# Reading a minibinder interface on a bacterial transcriptional regulator

The target was a bacterial transcriptional regulator, or possibly one domain of it, and the binder was a 66-residue helical miniprotein.

Target sequence: MDSKMPEIARFYGIVIKLFFGDHPPPHFHAVYGEHIGLFNIDTMEMIEGDLPGRARKLVNEWATMYQSELKEMWNKQEFHNLPPLD

Starting binder: QPKLSEKEIIDAIIKEAKVERFDQENFAVYAFEALRAWREINGASGKVQQRLFKEALKRYKELMAQ

Predicted complex (target, then binder):
Amino acid sequence: MDSKMPEIARFYGIVIKLFFGDHPPPHFHAVYGEHIGLFNIDTMEMIEGDLPGRARKLVNEWATMYQSELKEMWNKQEFHNLPPLD
Amino acid sequence: QPKLSEKEIIDAIIKEAKVERFDQENFAVYAFEALRAWREINGASGKVQQRLFKEALKRYKELMAQ
């Protein structure tokens, strides 16, 4: 992982990324075309952004499955790929 | 931190992204966060932030296509 913003997962045109050294609260970004959403890892609410409703639902579904892993990666600042949403 | 104009913040974002050689997805994350910080410094609205974000995305995509 040489990137400052490593890709964690990719599914249905959505790319999940973390940002090294970013500010609290723990969060990740979901990129979907020209849209982006900033999600709180603890609450799974979209803090900011404009993801279409279907993309936001897919992100929430995926992130809920991997919440523990997302929290761990954020806390350790050690990032690795996670499985895509089926 | 000096207040940057709308043009100046987009120019700065593009300049940094070229130095870092961001792909399009990395650019989106970087630009979004840079514009969030700029919005707070300048007291701008979320609508202004979103407009500039789309403008920055378009400009970077055009540059990478050259």
């Amino acid at each position: 992982m040489d990137s400052k913003m490593p890709e964690i997962a990719r599914f249905y045109g959505i790319v999940i990324k973390l940002f090294f050294g970013d500010h609290p609260p723990p969060h990740f970004h979901a990129v979907y075309g020209e849209h982006i959403g900033l999600f709180n890892i603890d609450t799974m609410e979209m803090i900011e952004g404009d993801l279409p409703g279907r993309a936001r639902k897919l992100v929430n579904e995926w992130a809920t499955m991997y919440q523990s892993e997302l929290k761990e990666m954020w806390n350790k600042q050690e990032f690795h790929n996670l499985p895509p949403l089926d | 931190q000096p207040k940057l104009s709308e043009k100046e913040i987009i120019d700065a974002i593009i300049k940094e992204a070229k130095v870092e050689r961001f792909d399009q997805e990395n650019f989106a994350v970087y630009a979004f966060e840079a514009l969030r910080a700029w919005r707070e410094i300048n007291g701008a609205s979320g609508k202004v932030q979103q407009r500039l974000f789309k403008e920055a995305l378009k400009r970077y995509k055009e540059l990478m296509a050259q």

The site spanned target strands carrying Lys17, His29, Val31, Ile36 and Glu48, along with loop residues such as Met5, Phe19, Glu34 and Asp50. The binder met it mainly through helix 2, with support from helix 3. All structures and binding outcomes described here were computed, not measured.

## 1. A28E and F32N

In helix 2 of the starting binder, Ala28 grazed target Val31 and Ile36, while Phe32 lay against Ile36, Leu38, Glu48 and Gly49. The design came out far behind in the prediction, with no reliable binding pose. Placing polar groups against a largely hydrophobic patch may have been costly, though neither substitution could be blamed alone.

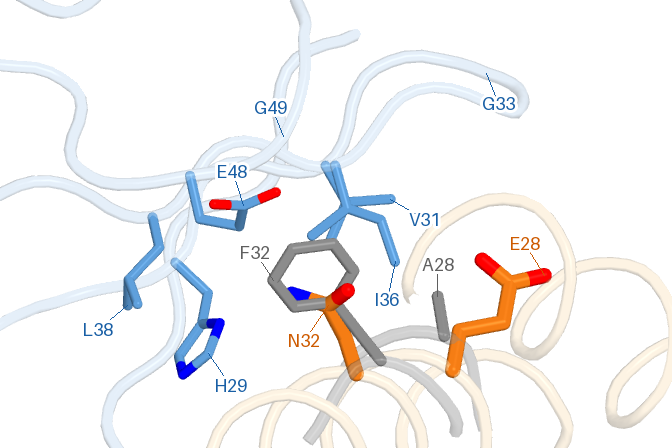
A28E and F32N, with old side chains gray, new ones orange, and target residues including Val31, Ile36 and Leu38 blue. Only one of the repeated predictions is pictured each time, with dashes for its possible hydrogen bonds; some don't hold up in repeat predictions, and the text doesn't count them.

## 2. N26W and Q50N

Binder Asn26 in helix 2 touched target Met5 and hydrogen-bonded to Lys17, and Gln50 in helix 3 hydrogen-bonded to target Asp50. The pair made a poorer predicted binder than the start. Trp26 rested on target Lys4 and Met5, Asn50 scarcely reached Asp50, and both hydrogen bonds vanished. Binder Phe22 and Tyr30 also lost Met5, and Val29 lost Phe19, suggesting a wider disturbance of packing.

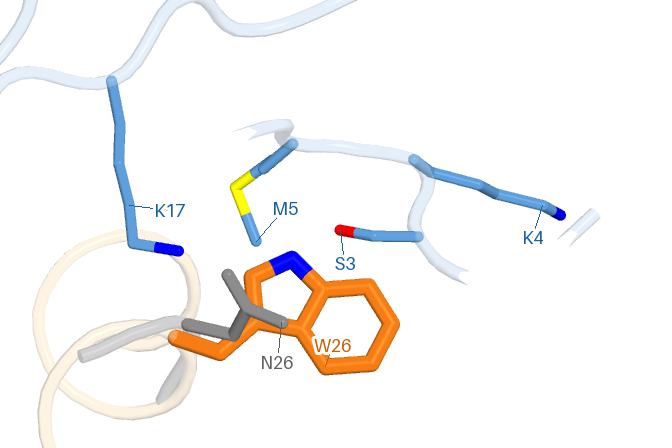
N26W beside target Lys4, Met5 and Lys17.

## 3. V48T

Binder Val48 in helix 3 had no lasting contact with the target. The substitution was predicted to be harmless, and the start remained the current lead. Threonine made no steady contact either, which probably explained the tolerance, although binder Glu25 picked up target Val31.

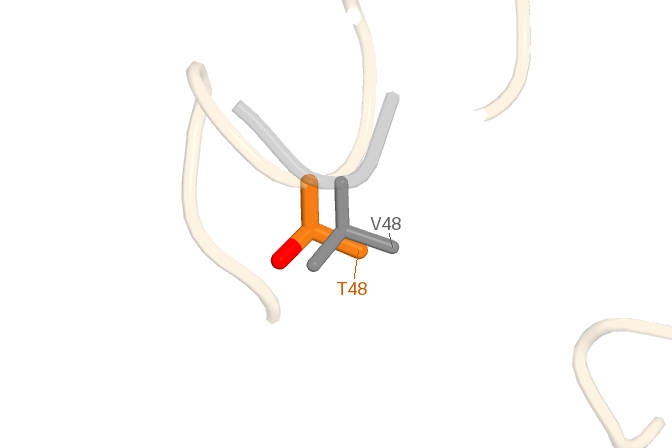
V48T, with no target residue near enough to show.

## 4. F32M

The ring of binder Phe32 covered target Ile36, Leu38, Glu48 and Gly49. Methionine came out ahead in the prediction, and this design became the current lead. Met32 kept Ile36 and Leu38, while binder Val29 gained packing against Ile36 and Lys61 against Glu34. A flexible hydrophobic chain may have let the helices settle better, despite the loss of the binder's Arg36 salt bridge to Glu48 and its Gln50 hydrogen bond to Asp50.

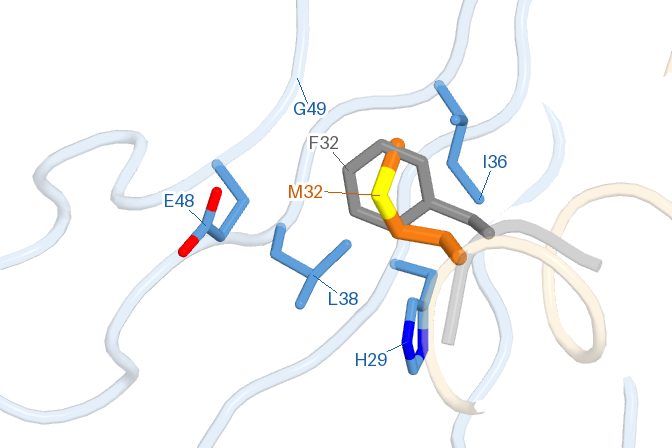
F32M near target Ile36, Leu38, Glu48 and Gly49.

## 5. L57R

Binder Leu57 in helix 3 leaned on target Glu34. Arginine was predicted to be harmful and was not kept. It hydrogen-bonded to the backbone of target Gly33 instead of pairing with Glu34, and the packing just gained by binder Val29 and Lys61 disappeared. The new bond apparently did not repay that loss.

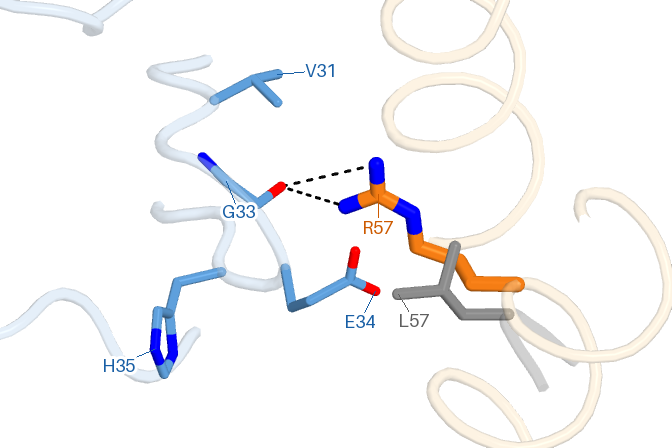
L57R beside target Gly33 and Glu34.

## 6. N26E and E33N

Binder Asn26 contacted target Met5 and Lys17. Further along helix 2, Glu33 packed against target Phe19 and His29 and hydrogen-bonded to His27 and His29, although it sat near the like-charged Asp22. This design was a far poorer predicted binder than the current lead, and it could not be placed reliably on the target. Disrupting the histidine bonds was a plausible cause, but the two substitutions were not separated.

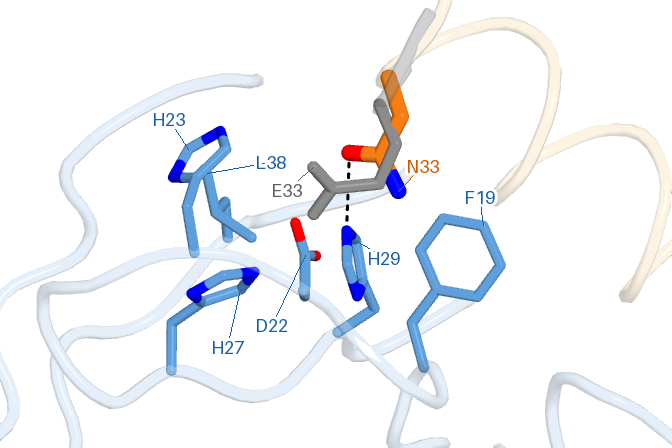
E33N among target Phe19, Asp22, His27 and His29.

## 7. A28M

Binder Ala28 only brushed target Val31 and Ile36. Methionine was predicted to be helpful and joined F32M in the current lead. It reached across target Val31, Glu34, His35 and Ile36, probably filling space that alanine's methyl group had left empty.

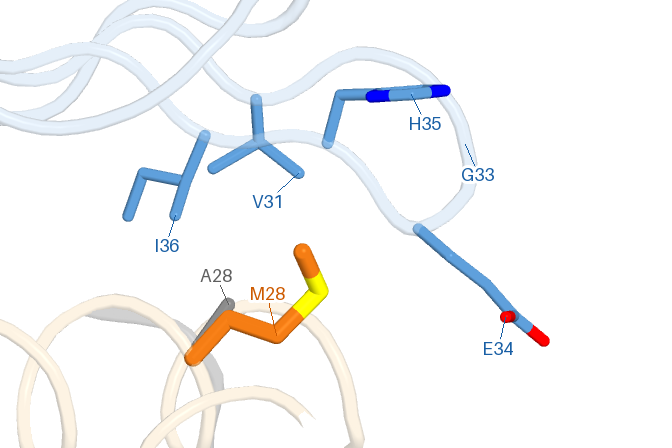
A28M near target Val31, Glu34, His35 and Ile36.

## 8. R59A

Binder Arg59 in helix 3 did not engage the target steadily. The design came out level in the prediction and was not carried forward. Alanine was similarly uninvolved, so this position seemed to contribute little to the interface.

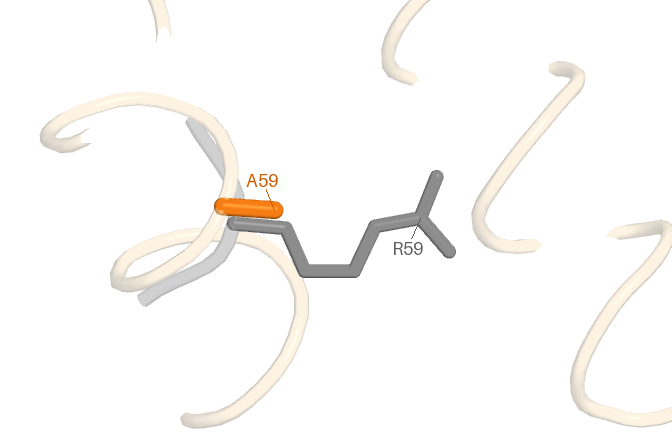
R59A, with no target residue within drawing distance.

## 9. V29Y

Binder Val29 in helix 2 nestled among target Met5, Lys17, Phe19 and His29. With tyrosine, the design fell far behind the current lead in the prediction. Tyr29 retained Met5, Phe19 and His29 and reached Ile36, but lost Lys17. The space was probably too tight for a large aromatic ring.

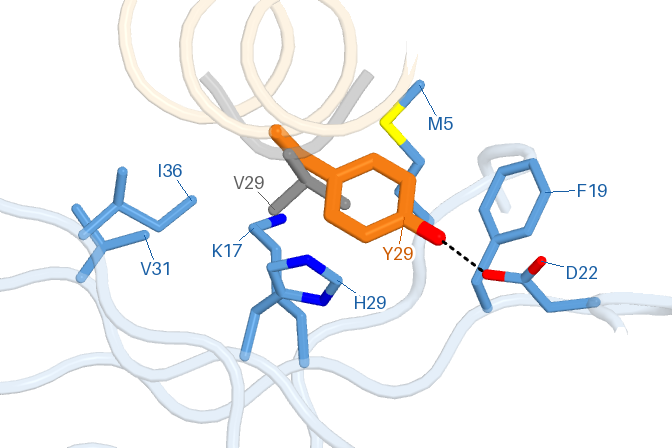
V29Y among target Met5, Lys17, Phe19, His29 and Ile36.

## 10. N26D and Q50M

Binder Asn26 touched target Met5 and hydrogen-bonded to Lys17, while Gln50 by now only skimmed Gly49 and Asp50. The result was a better predicted binder, and both substitutions entered the current lead. Asp26 kept Met5 and formed a salt bridge with Lys17, and Met50 settled against Gly49 and Asp50. Target Glu48 now contacted binder Met32 instead of Arg36. Either the added charge, at almost unchanged size, or the fuller packing could have supplied the gain.

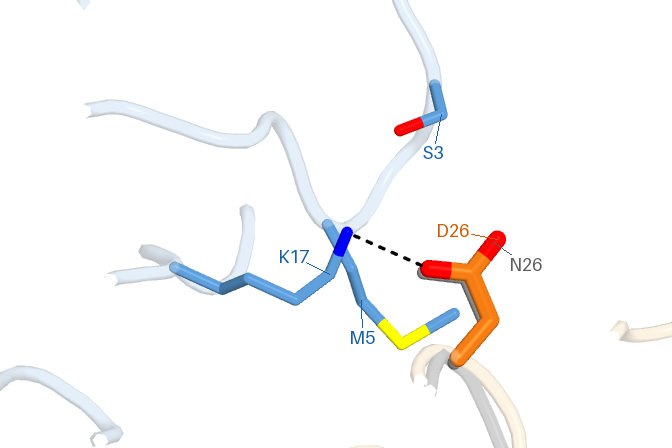
N26D beside target Met5 and Lys17.

## 11. M32N

In the current lead, Met32 rested against target Ile36 and Glu48. Asparagine was predicted to be harmful, so methionine stayed. Asn32 held only Ile36, and a new hydrogen bond from binder Gln49 to target Glu48 did not compensate. A short polar amide was likely a poor cover for this hydrophobic surface.

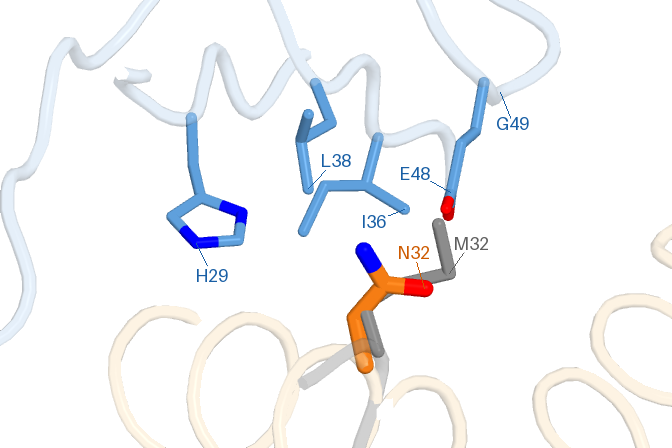
M32N near target Ile36, Leu38 and Glu48.

## 12. M28Q

Binder Met28 spanned target Val31, Glu34, His35 and Ile36. Glutamine made about as good a predicted binder, leaving the current lead unchanged. It packed against Glu34 and hydrogen-bonded to the target backbone at Gly33 and His35. Similar to methionine in length and flexibility, it seemed to trade packing for polar bonds evenly.

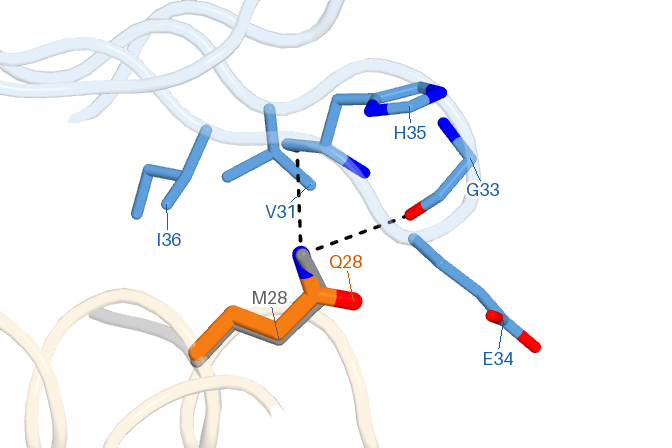
M28Q alongside target Gly33, Glu34 and His35.

## 13. M28W

This substitution again replaced binder Met28, with its contacts to target Val31, Glu34, His35 and Ile36. Tryptophan was predicted to be very harmful and was dropped. It touched Val31, Gly33 and Glu34 but not His35 or Ile36, and binder Leu57 and Lys61 stopped packing against Glu34. The rigid ring may have crowded helix 3 away from that loop.

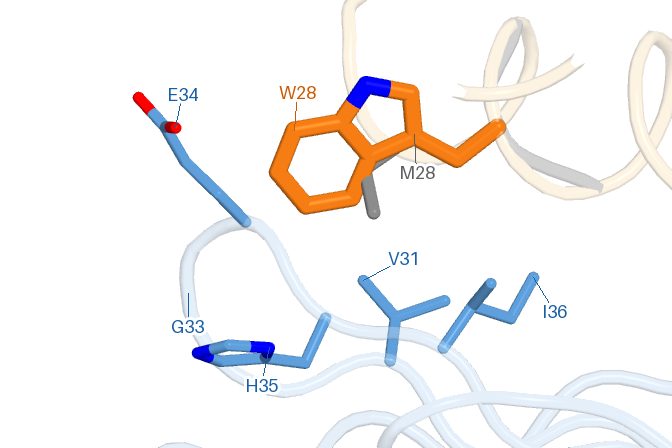
M28W near target Val31, Gly33 and Glu34.

## 14. M28I and L57M

Binder Met28 and Leu57 shared target Glu34, with Met28 also reaching Val31, His35 and Ile36. Together the substitutions came out behind the current lead in the prediction. Met57 preserved the Glu34 contact, but Ile28 missed His35 and binder Met32 lost Glu48. Isoleucine's shorter, branched shape may have mattered, although an effect of L57M could not be excluded.

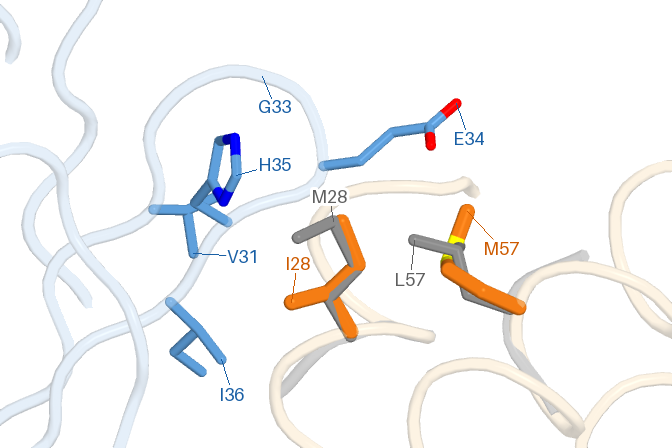
M28I and L57M near target Val31, Glu34, His35 and Ile36.

## 15. M50F

Binder Met50 lay over target Gly49 and Asp50. Phenylalanine gave a poorer predicted binder and was not retained. It touched the same residues, so the contacts did not explain the decline.

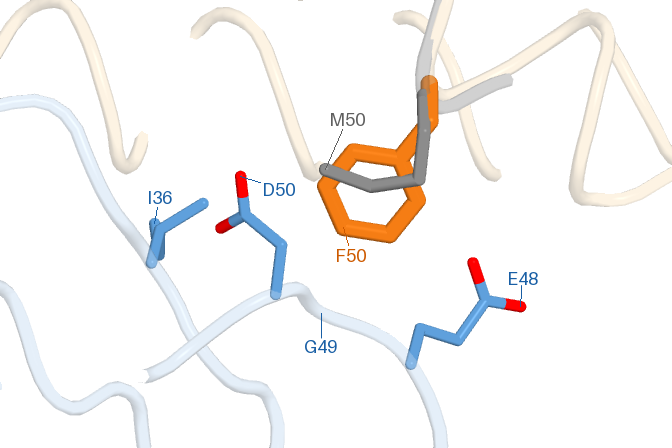
M50F beside target Gly49 and Asp50.

## 16. V29Y

This substitution recurred, now with Asp26 and Met50 in the binder, where Val29 still contacted target Met5, Lys17, Phe19 and His29. It was again predicted to be very harmful. Tyr29 lost Lys17, and binder Phe22 and Tyr30 lost Met5, consistent with an oversized ring disturbing its neighbours.

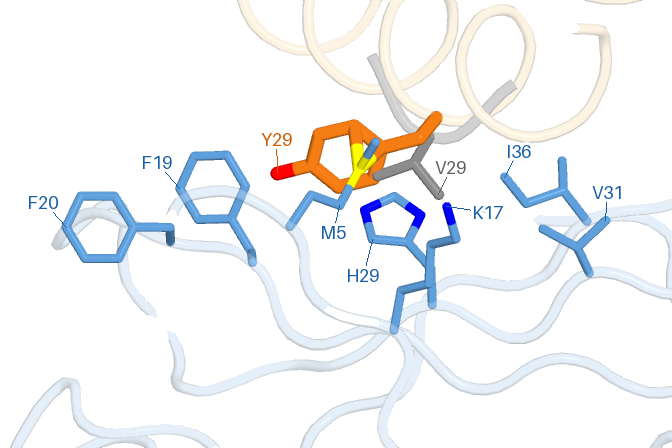
V29Y surrounded by target Met5, Lys17, Phe19 and His29.

## The final design

Design 10 was the best overall, carrying N26D, A28M, F32M and Q50M. It was a far better predicted binder than the start, with a confidently modelled interface.

Final binder: QPKLSEKEIIDAIIKEAKVERFDQEDFMVYAMEALRAWREINGASGKVQMRLFKEALKRYKELMAQ

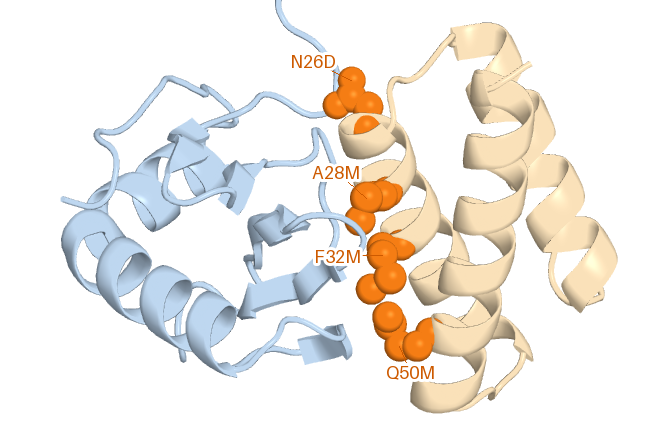
The final complex, with the target pale blue, the binder pale orange and the side chains changed by N26D, A28M, F32M and Q50M as orange spheres.

## What this target wants from a binder

The predictions favored long, flexible side chains on helix 2 facing target Val31 and Ile36: methionine or glutamine at binder position 28, and methionine at 32. Position 29 was better served by compact valine. Binder Asp26, paired with target Lys17, and Met50, over Gly49 and Asp50, were favored together.

The best model also kept binder Glu33 bonded to target His27 and His29, Glu25 paired with Arg10, Phe22 and Tyr30 against Met5, Phe53 against Ile36, and Leu57 and Lys61 at Glu34, although most of these were never varied.

The predictions disfavored large rings at binder positions 28, 29 and 50, asparagine at 32 and arginine at 57. Substitutions at 48 and 59, which lacked steady target contacts, made little difference.